# Fitting a minibinder to a polyketide cyclase

How can a small protein grip a surface that offers mostly hydrocarbon? This site on a polyketide cyclase from Mycobacteriaceae spreads aromatic and aliphatic side chains across helices, strands and loops rich in glycine and proline. A binder must cover them without crowding and find partners for any polar groups it buries.

Target sequence: MAKARRSFEGSTRSSASAPQVWDVWTDPPRWPGGIIESASIDREFGVGARITVKGKGGPATASTVTEVESPRLWTGTSSFPGLSMRFEHQIDPVPDGTILTERVIMAGPLAGVAAMFIGPRLATAFESSTARIAEIAERP

Starting binder, 73 residues: SDWDESFSDLSPKIIRYVAKMMAAVSRGDRKAFDRLFDELLRAAKNSRNSDDRRYARALERAQADKTYEFLSL

Co-folded model of the target and the binder:
């Protein structure tokens, strides 16, 4: 295990409240826009639900909801043989709104390879995706 | 993850295929990703390394369950 980065994140400040952000971030069909071309969920949001997201110019990616702590945190998990990726969606209240953070945590013997090739791109994407979620949550 | 527990001894050839696949993901090249996945699977199935052969079985399960689609951005 090198000291190389295995975690990547992006964040946005929003004037929306934690419950407002939560309602949007747990409702994938509302996400499309910006870098998100489409998003779907196979059942009511909760542990075990499978979310599929397609970014612009790419194929769909899928994850399973594995942790839910409303309205503060939920985690989607994706895996490939030798690699697991936890996508944390964190909402922190601040005096006049919230901070939204999306974070990926990579584990397994291939995590170093994944971090090298896709980690920085995900960090950039998280800045855009959290901004998109905040924009939606700030609507009436 | 149950996928990562025993794959610490993958041969360099297999790791190179995975790196090429992840590079394809990074540039959004679905055709290259699909080709490299097939090549990876064949190489792992035919390897003298038993961890590579176990990895091939894991890749087949991921393909059947469509979990490898995570990496085909």
């Amino acid at each position: 295990m090198a000291k190389a980065r295995r975690s990547f994140e992006g964040s946005t400040r929003s004037s929306a409240s934690a419950p407002q952000v939560w309602d949007v971030w747990t409702d994938p069909p509302r996400w499309p826009g910006g870098i998100i071309e489409s998003a779907s969920i196979d059942r009511e949001f909760g542990v075990g639900a499978r979310i599929t997201v397609k970014g612009k110019g790419g194929p769909a990616t899928a994850s399973t909801v594995t942790e839910v702590e409303s309205p503060r945190l939920w985690t989607g998990t994706s895996s490939f043989p030798g690699l697991s990726m936890r996508f944390e969606h964190q909402i922190d209240p601040v005096p006049d709104g919230t901070i939204l953070t999306e974070r990926v945590i990579m584990a397994g013997p291939l995590a170093g390879v994944a971090a090298m090739f896709i980690g920085p791109r995900l960090a950039t994407a998280f800045e855009s995706s959290t901004a998109r979620i905040a924009e939606i949550a700030e609507r009436p | 993850s149950d996928w990562d527990e025993s794959f610490s001894d993958l041969s360099p050839k297999i790791i190179r295929y995975v790196a090429k696949m992840m590079a394809a993901v990074s540039r959004g090249d679905r055709k290259a990703f699909d080709r490299l996945f097939d090549e990876l699977l064949r190489a792992a199935k035919n390897s003298r390394n038993s961890d590579d052969r176990r990895y091939a079985r894991a890749l087949e399960r991921a393909q059947a369950d469509k979990t490898y689609e995570f990496l085909s951005l």

Every structure here is computed, and each effect on binding comes from calculation rather than experiment. Each variant makes one or more swaps in the baseline, the best binder so far.

## E69Q

Q: Binder loop residue E69 grazes target A60 and T61. Rank E69Q against the baseline: which is predicted to bind more strongly?

A: Neither; they look equivalent, so the baseline stays. Q69 brushes the same residues and target A62. The charge probably matters little at so light a contact.

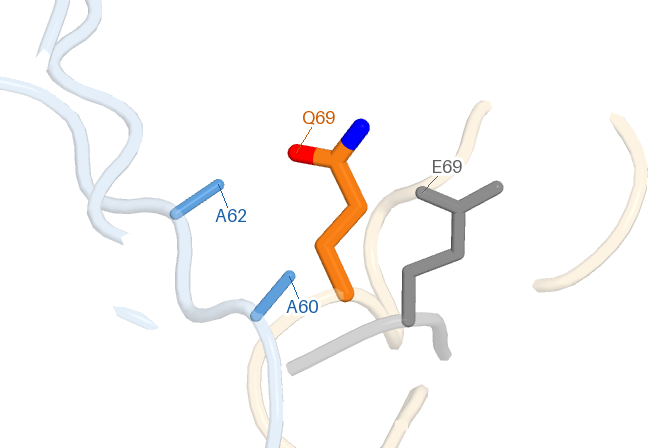
E69Q beside target A60 and A62, with the old side chain gray, the new one orange and target residues blue. Each close-up shows one of several predicted models, with close polar atoms joined by dashes; the description keeps to bonds found in a majority of the models.

## W3A/S26A

Q: Binder loop residue W3 skims target S79 through G82. S26, in the binder's first helix, hydrogen-bonds to the backbone of target F117 and, through its own backbone, to target R121. How does W3A/S26A affect the computed favourability of binding?

A: It goes up, and this variant becomes the baseline. A3 makes no steady contact here, while A26 keeps only the backbone bond to R121. Shedding a poorly seated ring or a hydroxyl that is costly to bury might help, but neither swap is tested alone.

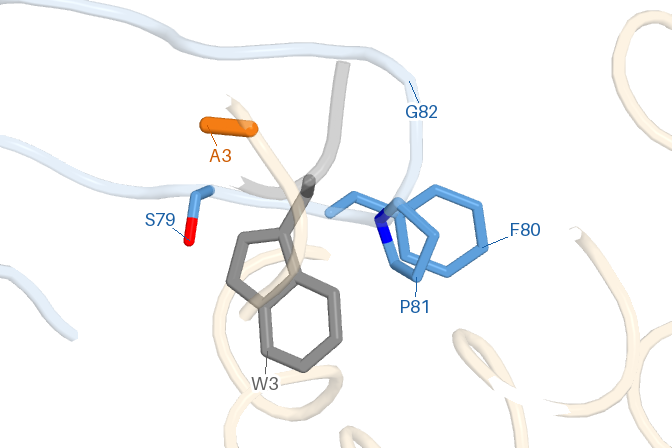
W3A beside target S79, F80, P81 and G82.

## F7Y/L73A

Q: Binder loop residue F7 rests on target G82, and the terminal L73 grazes target G58 and P59. What is the expected affinity change for F7Y/L73A?

A: A decrease, so neither swap is kept. Y7 only brushes target G82 and P109, while A73 lies against target R121. The added hydroxyl may unseat the ring, though the shortened L73 could also be responsible.

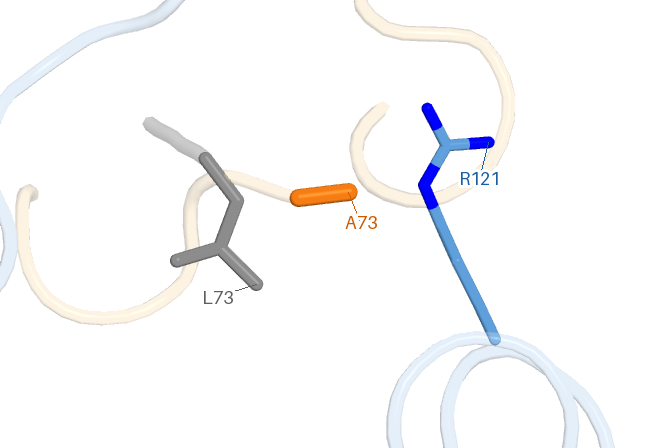
L73A near target R121, with the old binder laid onto the new pose.

## F37Y/L59I

Q: F37, in the binder's second helix, touches target F80; L59, in its third, touches target F80 and P81. Determine whether predicted binding rises after F37Y/L59I.

A: No, it falls, and the baseline holds. I59 keeps both partners, but Y37 has no steady one. Binder M21 also loses target F80, and binder F7 and M22 trade contacts. Extra polarity or altered branching may disturb the packing around F80.

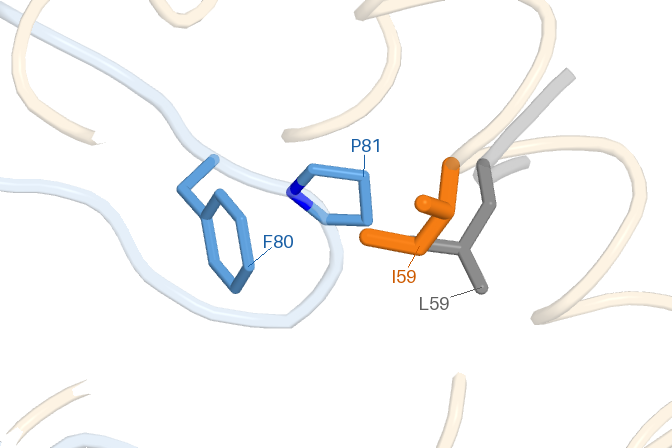
L59I beside target F80 and P81.

## Y55F/L73Q

Q: Y55, in the binder's third helix, lies against target P81 and L110 and hydrogen-bonds to the P81 backbone. Binder L73 skims target G58 and P59. Is Y55F/L73Q predicted to strengthen or weaken binding?

A: It is predicted to weaken it greatly and is discarded. The binder adopts a different pose, with F55 touching only target L110 and Q73 making no lasting contact. The missing hydrogen bond is a plausible cause, although this pair cannot establish that.

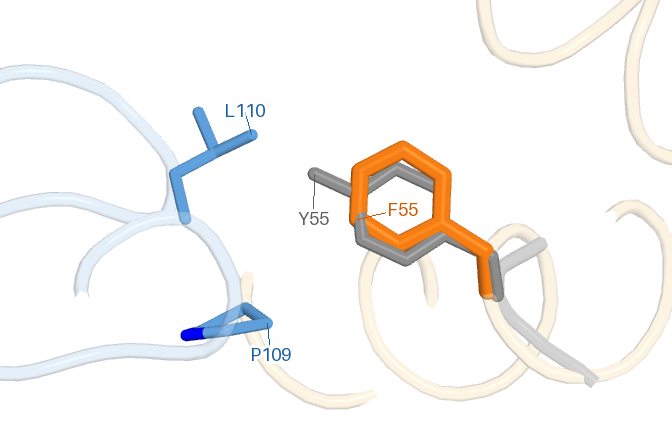
Y55F near target P109 and L110, with the old binder laid onto the new pose.

## A19L/L73R

Q: A19, in the binder's first helix, sits against target F117, while binder L73 lightly meets target G58 and P59. Rank A19L/L73R against the baseline: which is predicted to bind more strongly?

A: The baseline, by a wide margin. L19 reaches target V113 as well as F117, R73 grazes target A60, and binder M22 loses target I118. Leucine may wedge the helices apart, though the arginine's share is unknown.

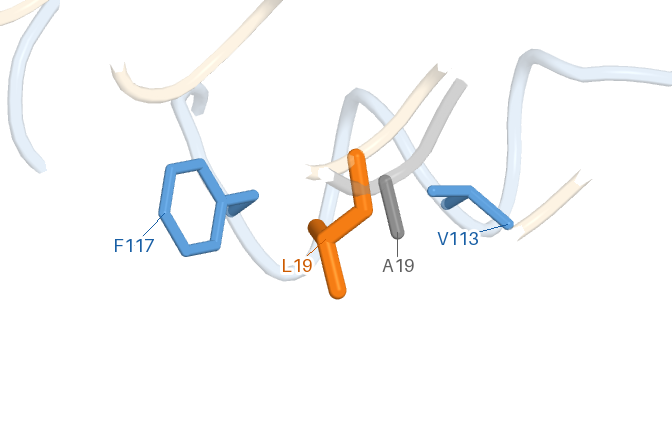
A19L beside target V113 and F117.

## Y55F

Q: Binder Y55 touches target P81 and L110 and hydrogen-bonds to the P81 backbone. How does Y55F alone affect the computed favourability of binding?

A: It goes down sharply, and tyrosine stays. The variant cannot be placed on the target with confidence, so its contacts are unknown. Only the hydroxyl is removed, which suggests that its bond to the P81 carbonyl anchors the binder. This swap could account for the Y55F/L73Q result too.

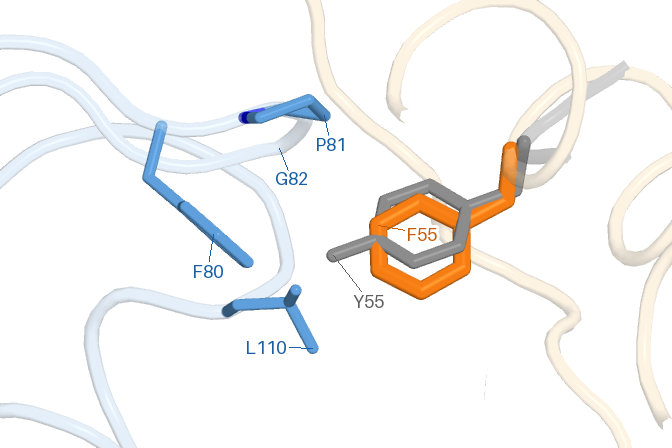
Y55F, laid onto the earlier design's pose, near target F80, P81, G82 and L110.

## L59A

Q: Binder L59 nestles against target F80 and P81. What is the expected affinity change for L59A?

A: A decrease, so leucine remains. A59 loses F80 and scarcely reaches P81, and a new contact between binder F7 and P81 does not compensate. A methyl group is probably too short to cover these nonpolar rings.

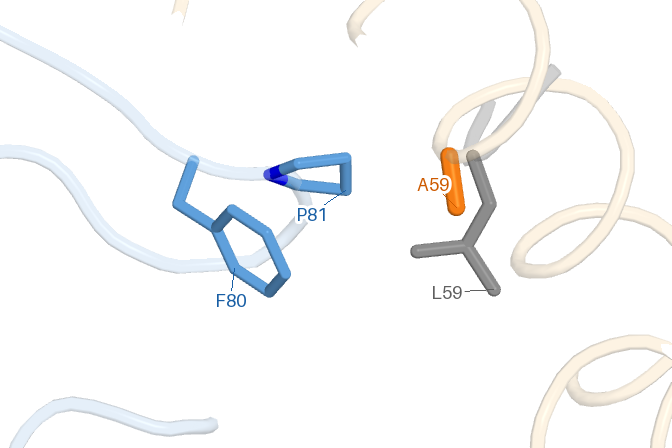
L59A beside target F80 and P81.

## A23M/A62Y

Q: A23, in the binder's first helix, touches target F117; A62, in its third, touches target P81. Determine whether predicted binding rises after A23M/A62Y.

A: No, it falls steeply, leaving the baseline in place. The pose shifts: M23 has no steady partner, and Y62 meets target G82, G108 and P109. Among other losses, binder V25 leaves target I118 and binder A26 loses its bond to target R121. Either larger side chain may overfill a space suited to alanine.

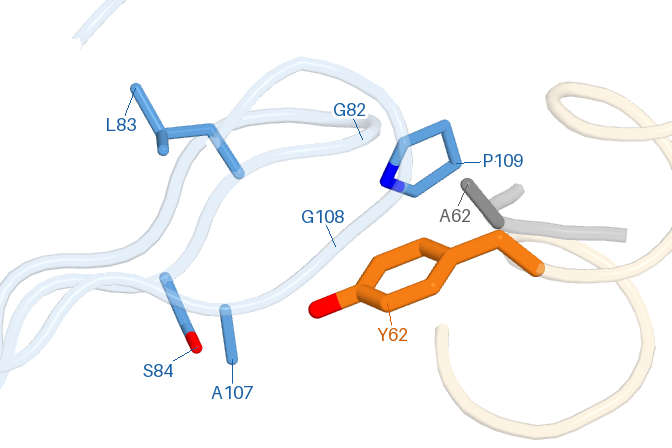
A62Y near target G82, G108 and P109, with the old binder laid onto the new pose.

## K66Y/Y68D

Q: In the binder's tail, K66 brushes target R50 and Y68 leans on target F80. Is K66Y/Y68D predicted to strengthen or weaken binding?

A: It is predicted to weaken it greatly and is dropped. No reliable pose emerges, so contacts cannot explain the result. A carboxylate near the nonpolar F80 could be costly, but the tyrosine at 66 may also contribute.

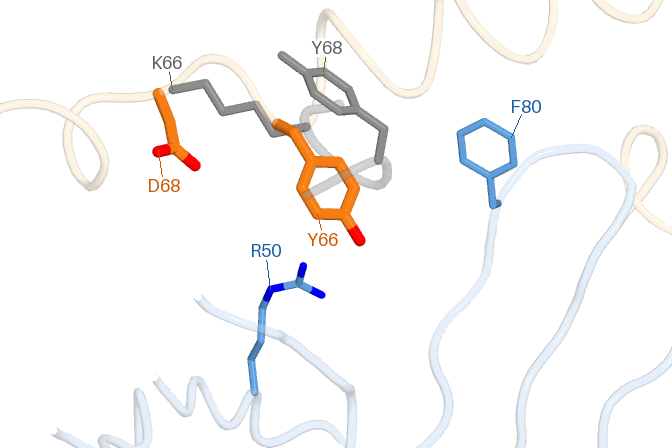
K66Y/Y68D, laid onto the earlier design's pose, near target R50 and F80.

## M22F

Q: M22, in the binder's first helix, contacts target A114, F117 and I118. Rank M22F against the baseline: which is predicted to bind more strongly?

A: The variant appears stronger and becomes the baseline, now carrying W3A/M22F/S26A. F22 keeps target A114 and I118, gives up F117, and reaches F80, L83 and V113. Its broad, rigid ring likely fills the hydrophobic space between the target's helix and strands better than methionine does.

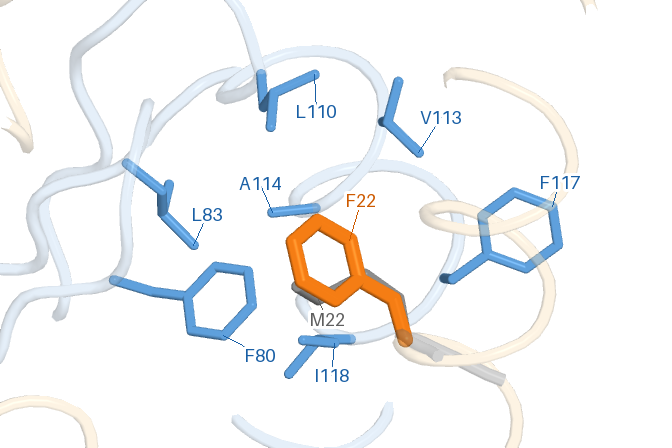
M22F among target F80, L83, V113, A114, F117 and I118.

## V25F/S72P

Q: V25, in the binder's first helix, meets target I118, and S72 in its tail skims target G58, P59 and T61. How does V25F/S72P affect the computed favourability of binding?

A: It is essentially unaffected, so the baseline stays. F25 adds target P59 and T61, and P72 settles on target A62. However, binder A23 loses target F117 and binder L71 loses target L122, so gains and losses may cancel.

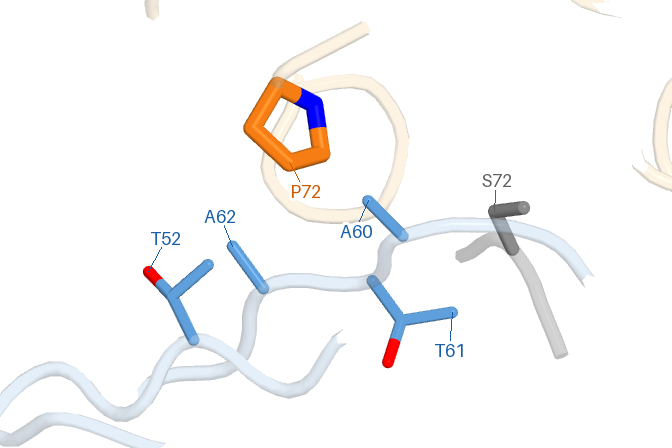
S72P near target A60, T61 and A62, with the old binder laid onto the new pose.

## L10W/L71T

Q: Binder loop residue L10 grazes target L110, while L71 in the tail lies against target T61, F87 and L122. What is the expected affinity change for L10W/L71T?

A: A large decrease, and both leucines stay. W10 presses on target L110, T71 has no steady contact, and the pose shifts. Binder F22 gains L110, but binder Y55 loses it and binder A58 leaves target P81. Crowding by tryptophan, loss of the tail's hydrophobic hold, or both could be responsible.

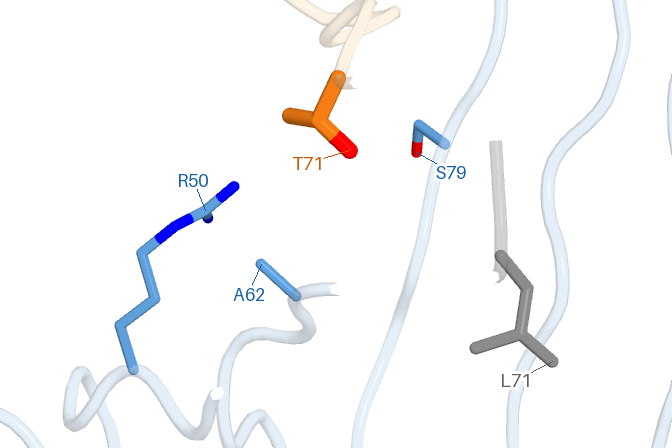
L71T near target R50, A62 and S79, with the old binder laid onto the new pose.

## E69Q on the W3A/M22F/S26A baseline

Q: Binder E69 now rests on target T61 and A62. Determine whether predicted binding rises after E69Q.

A: No, it stays flat, and the swap is not kept. Q69 retains only A62, and binder L71 loses target L122. As before, the carboxylate seems to offer nothing that an amide cannot.

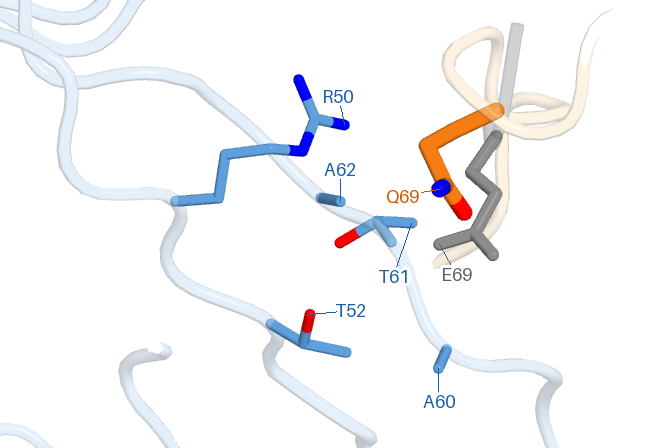
E69Q beside target A60, T61 and A62.

## Y68G

Q: Binder Y68 lies against target F80. Is Y68G predicted to strengthen or weaken binding?

A: Neither; predicted binding stays about the same, as does the baseline. G68 makes no steady contact and binder L71 loses target L122, while binder L73 gains target M85. The tail may adjust to compensate. Losing this ring is thus unlikely to explain K66Y/Y68D by itself, though that pair had a different baseline.

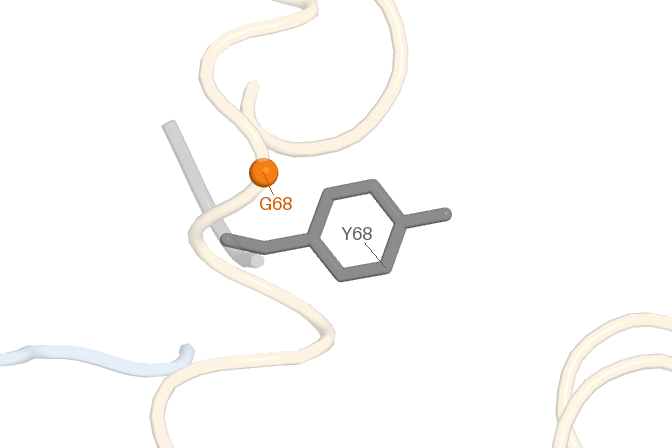
Y68G with the old binder laid onto the new pose and no target residue close enough to draw.

## R30E/E69Q

Q: R30, in the binder's second helix, touches target P59, and binder E69 touches target T61 and A62. Rank R30E/E69Q against the baseline: which is predicted to bind more strongly?

A: Neither; they look equivalent, and the baseline is retained. E30 still meets P59, while Q69 has no lasting partner. The proline contact probably uses the side chain's hydrocarbon stem, which survives the charge reversal.

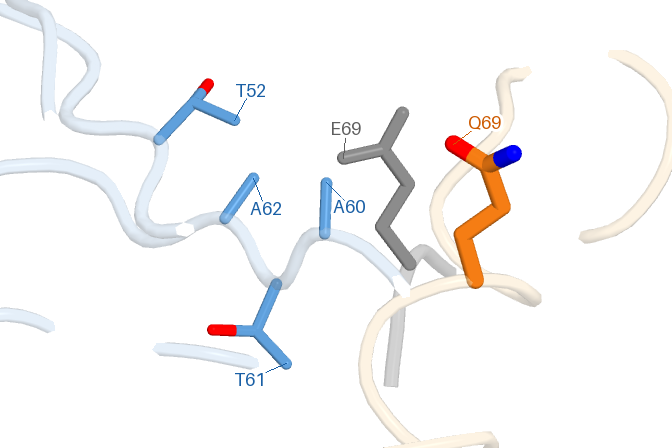
E69Q near target A60, T61 and A62.

## A19Y

Q: Binder A19 sits against target F117. How does A19Y affect the computed favourability of binding?

A: It goes down sharply, so alanine stays. Y19 touches target V113 and F117, and no lost contact explains the drop. Together with A19L/L73R, this suggests that the helices approach too closely here to accommodate a bulky side chain comfortably.

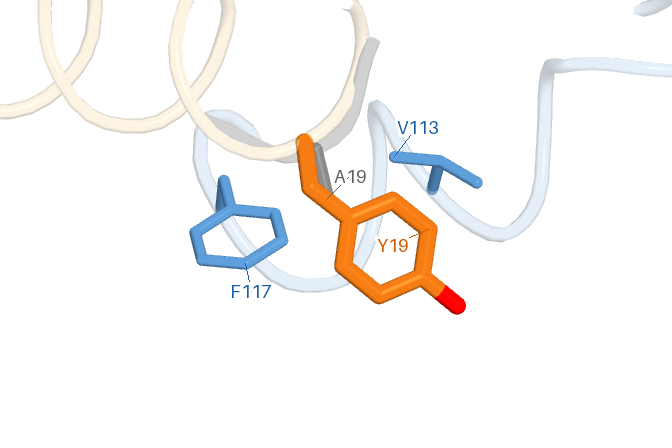
A19Y beside target V113 and F117.

## F22I

Q: Binder F22 contacts target F80, L83, V113, A114 and I118. What is the expected affinity change for F22I?

A: A large decrease, so phenylalanine remains. I22 keeps only A114 and I118, and the pose shifts, separating binder A23, V25 and R30 from target F117, I118 and P59, respectively. Hydrophobicity alone seems insufficient: the shorter, β-branched isoleucine probably lacks the reach of either methionine or phenylalanine.

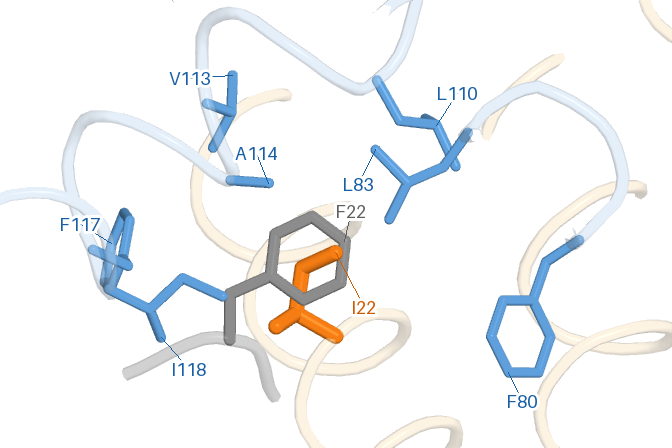
F22I among target F80, L83, V113, A114, F117 and I118.

## What this target wants from a binder

The best design is W3A/M22F/S26A, which is predicted to bind more strongly than the start and has a confidently modelled interface.

Final sequence: SDADESFSDLSPKIIRYVAKMFAAVARGDRKAFDRLFDELLRAAKNSRNSDDRRYARALERAQADKTYEFLSL

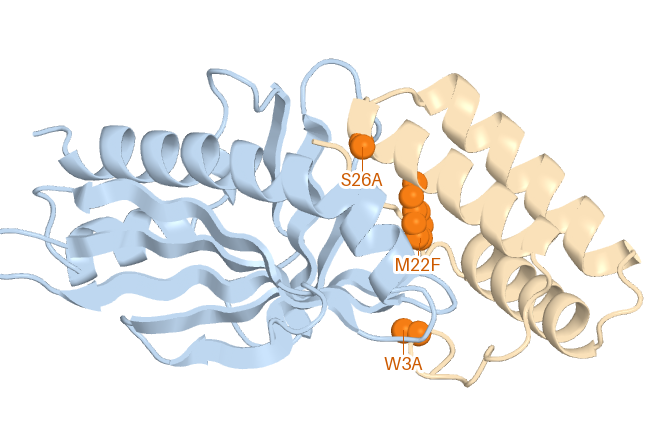
The final complex, with the target pale blue, the binder pale orange and side chains that differ from the start as orange spheres.

The predictions favor a closely fitted hydrophobic interface held by a well-placed hydrogen bond. Single swaps give the firmest guidance. Binder position 22 prefers phenylalanine, spanning from target F80 and L83 to the helix bearing I118. Position 55 needs tyrosine, apparently for its bond to the target P81 backbone. Position 59 suits leucine against target F80 and P81, and position 19 suits alanine against target F117.

Paired swaps more tentatively support keeping alanine at binder positions 3, 23, 26 and 62, phenylalanine at 7 and 37, and leucine at 10 and 71. In the final model, binder F70 also lies against target F80, L83, M85 and I118, though no variant tests it. Binder positions 30 and 69 tolerate the charge changes tried, and 68 can lose its ring.

The predictions argue against bulk at binder position 19, shorter side chains at 22 or 59, and removal of the hydroxyl at 55.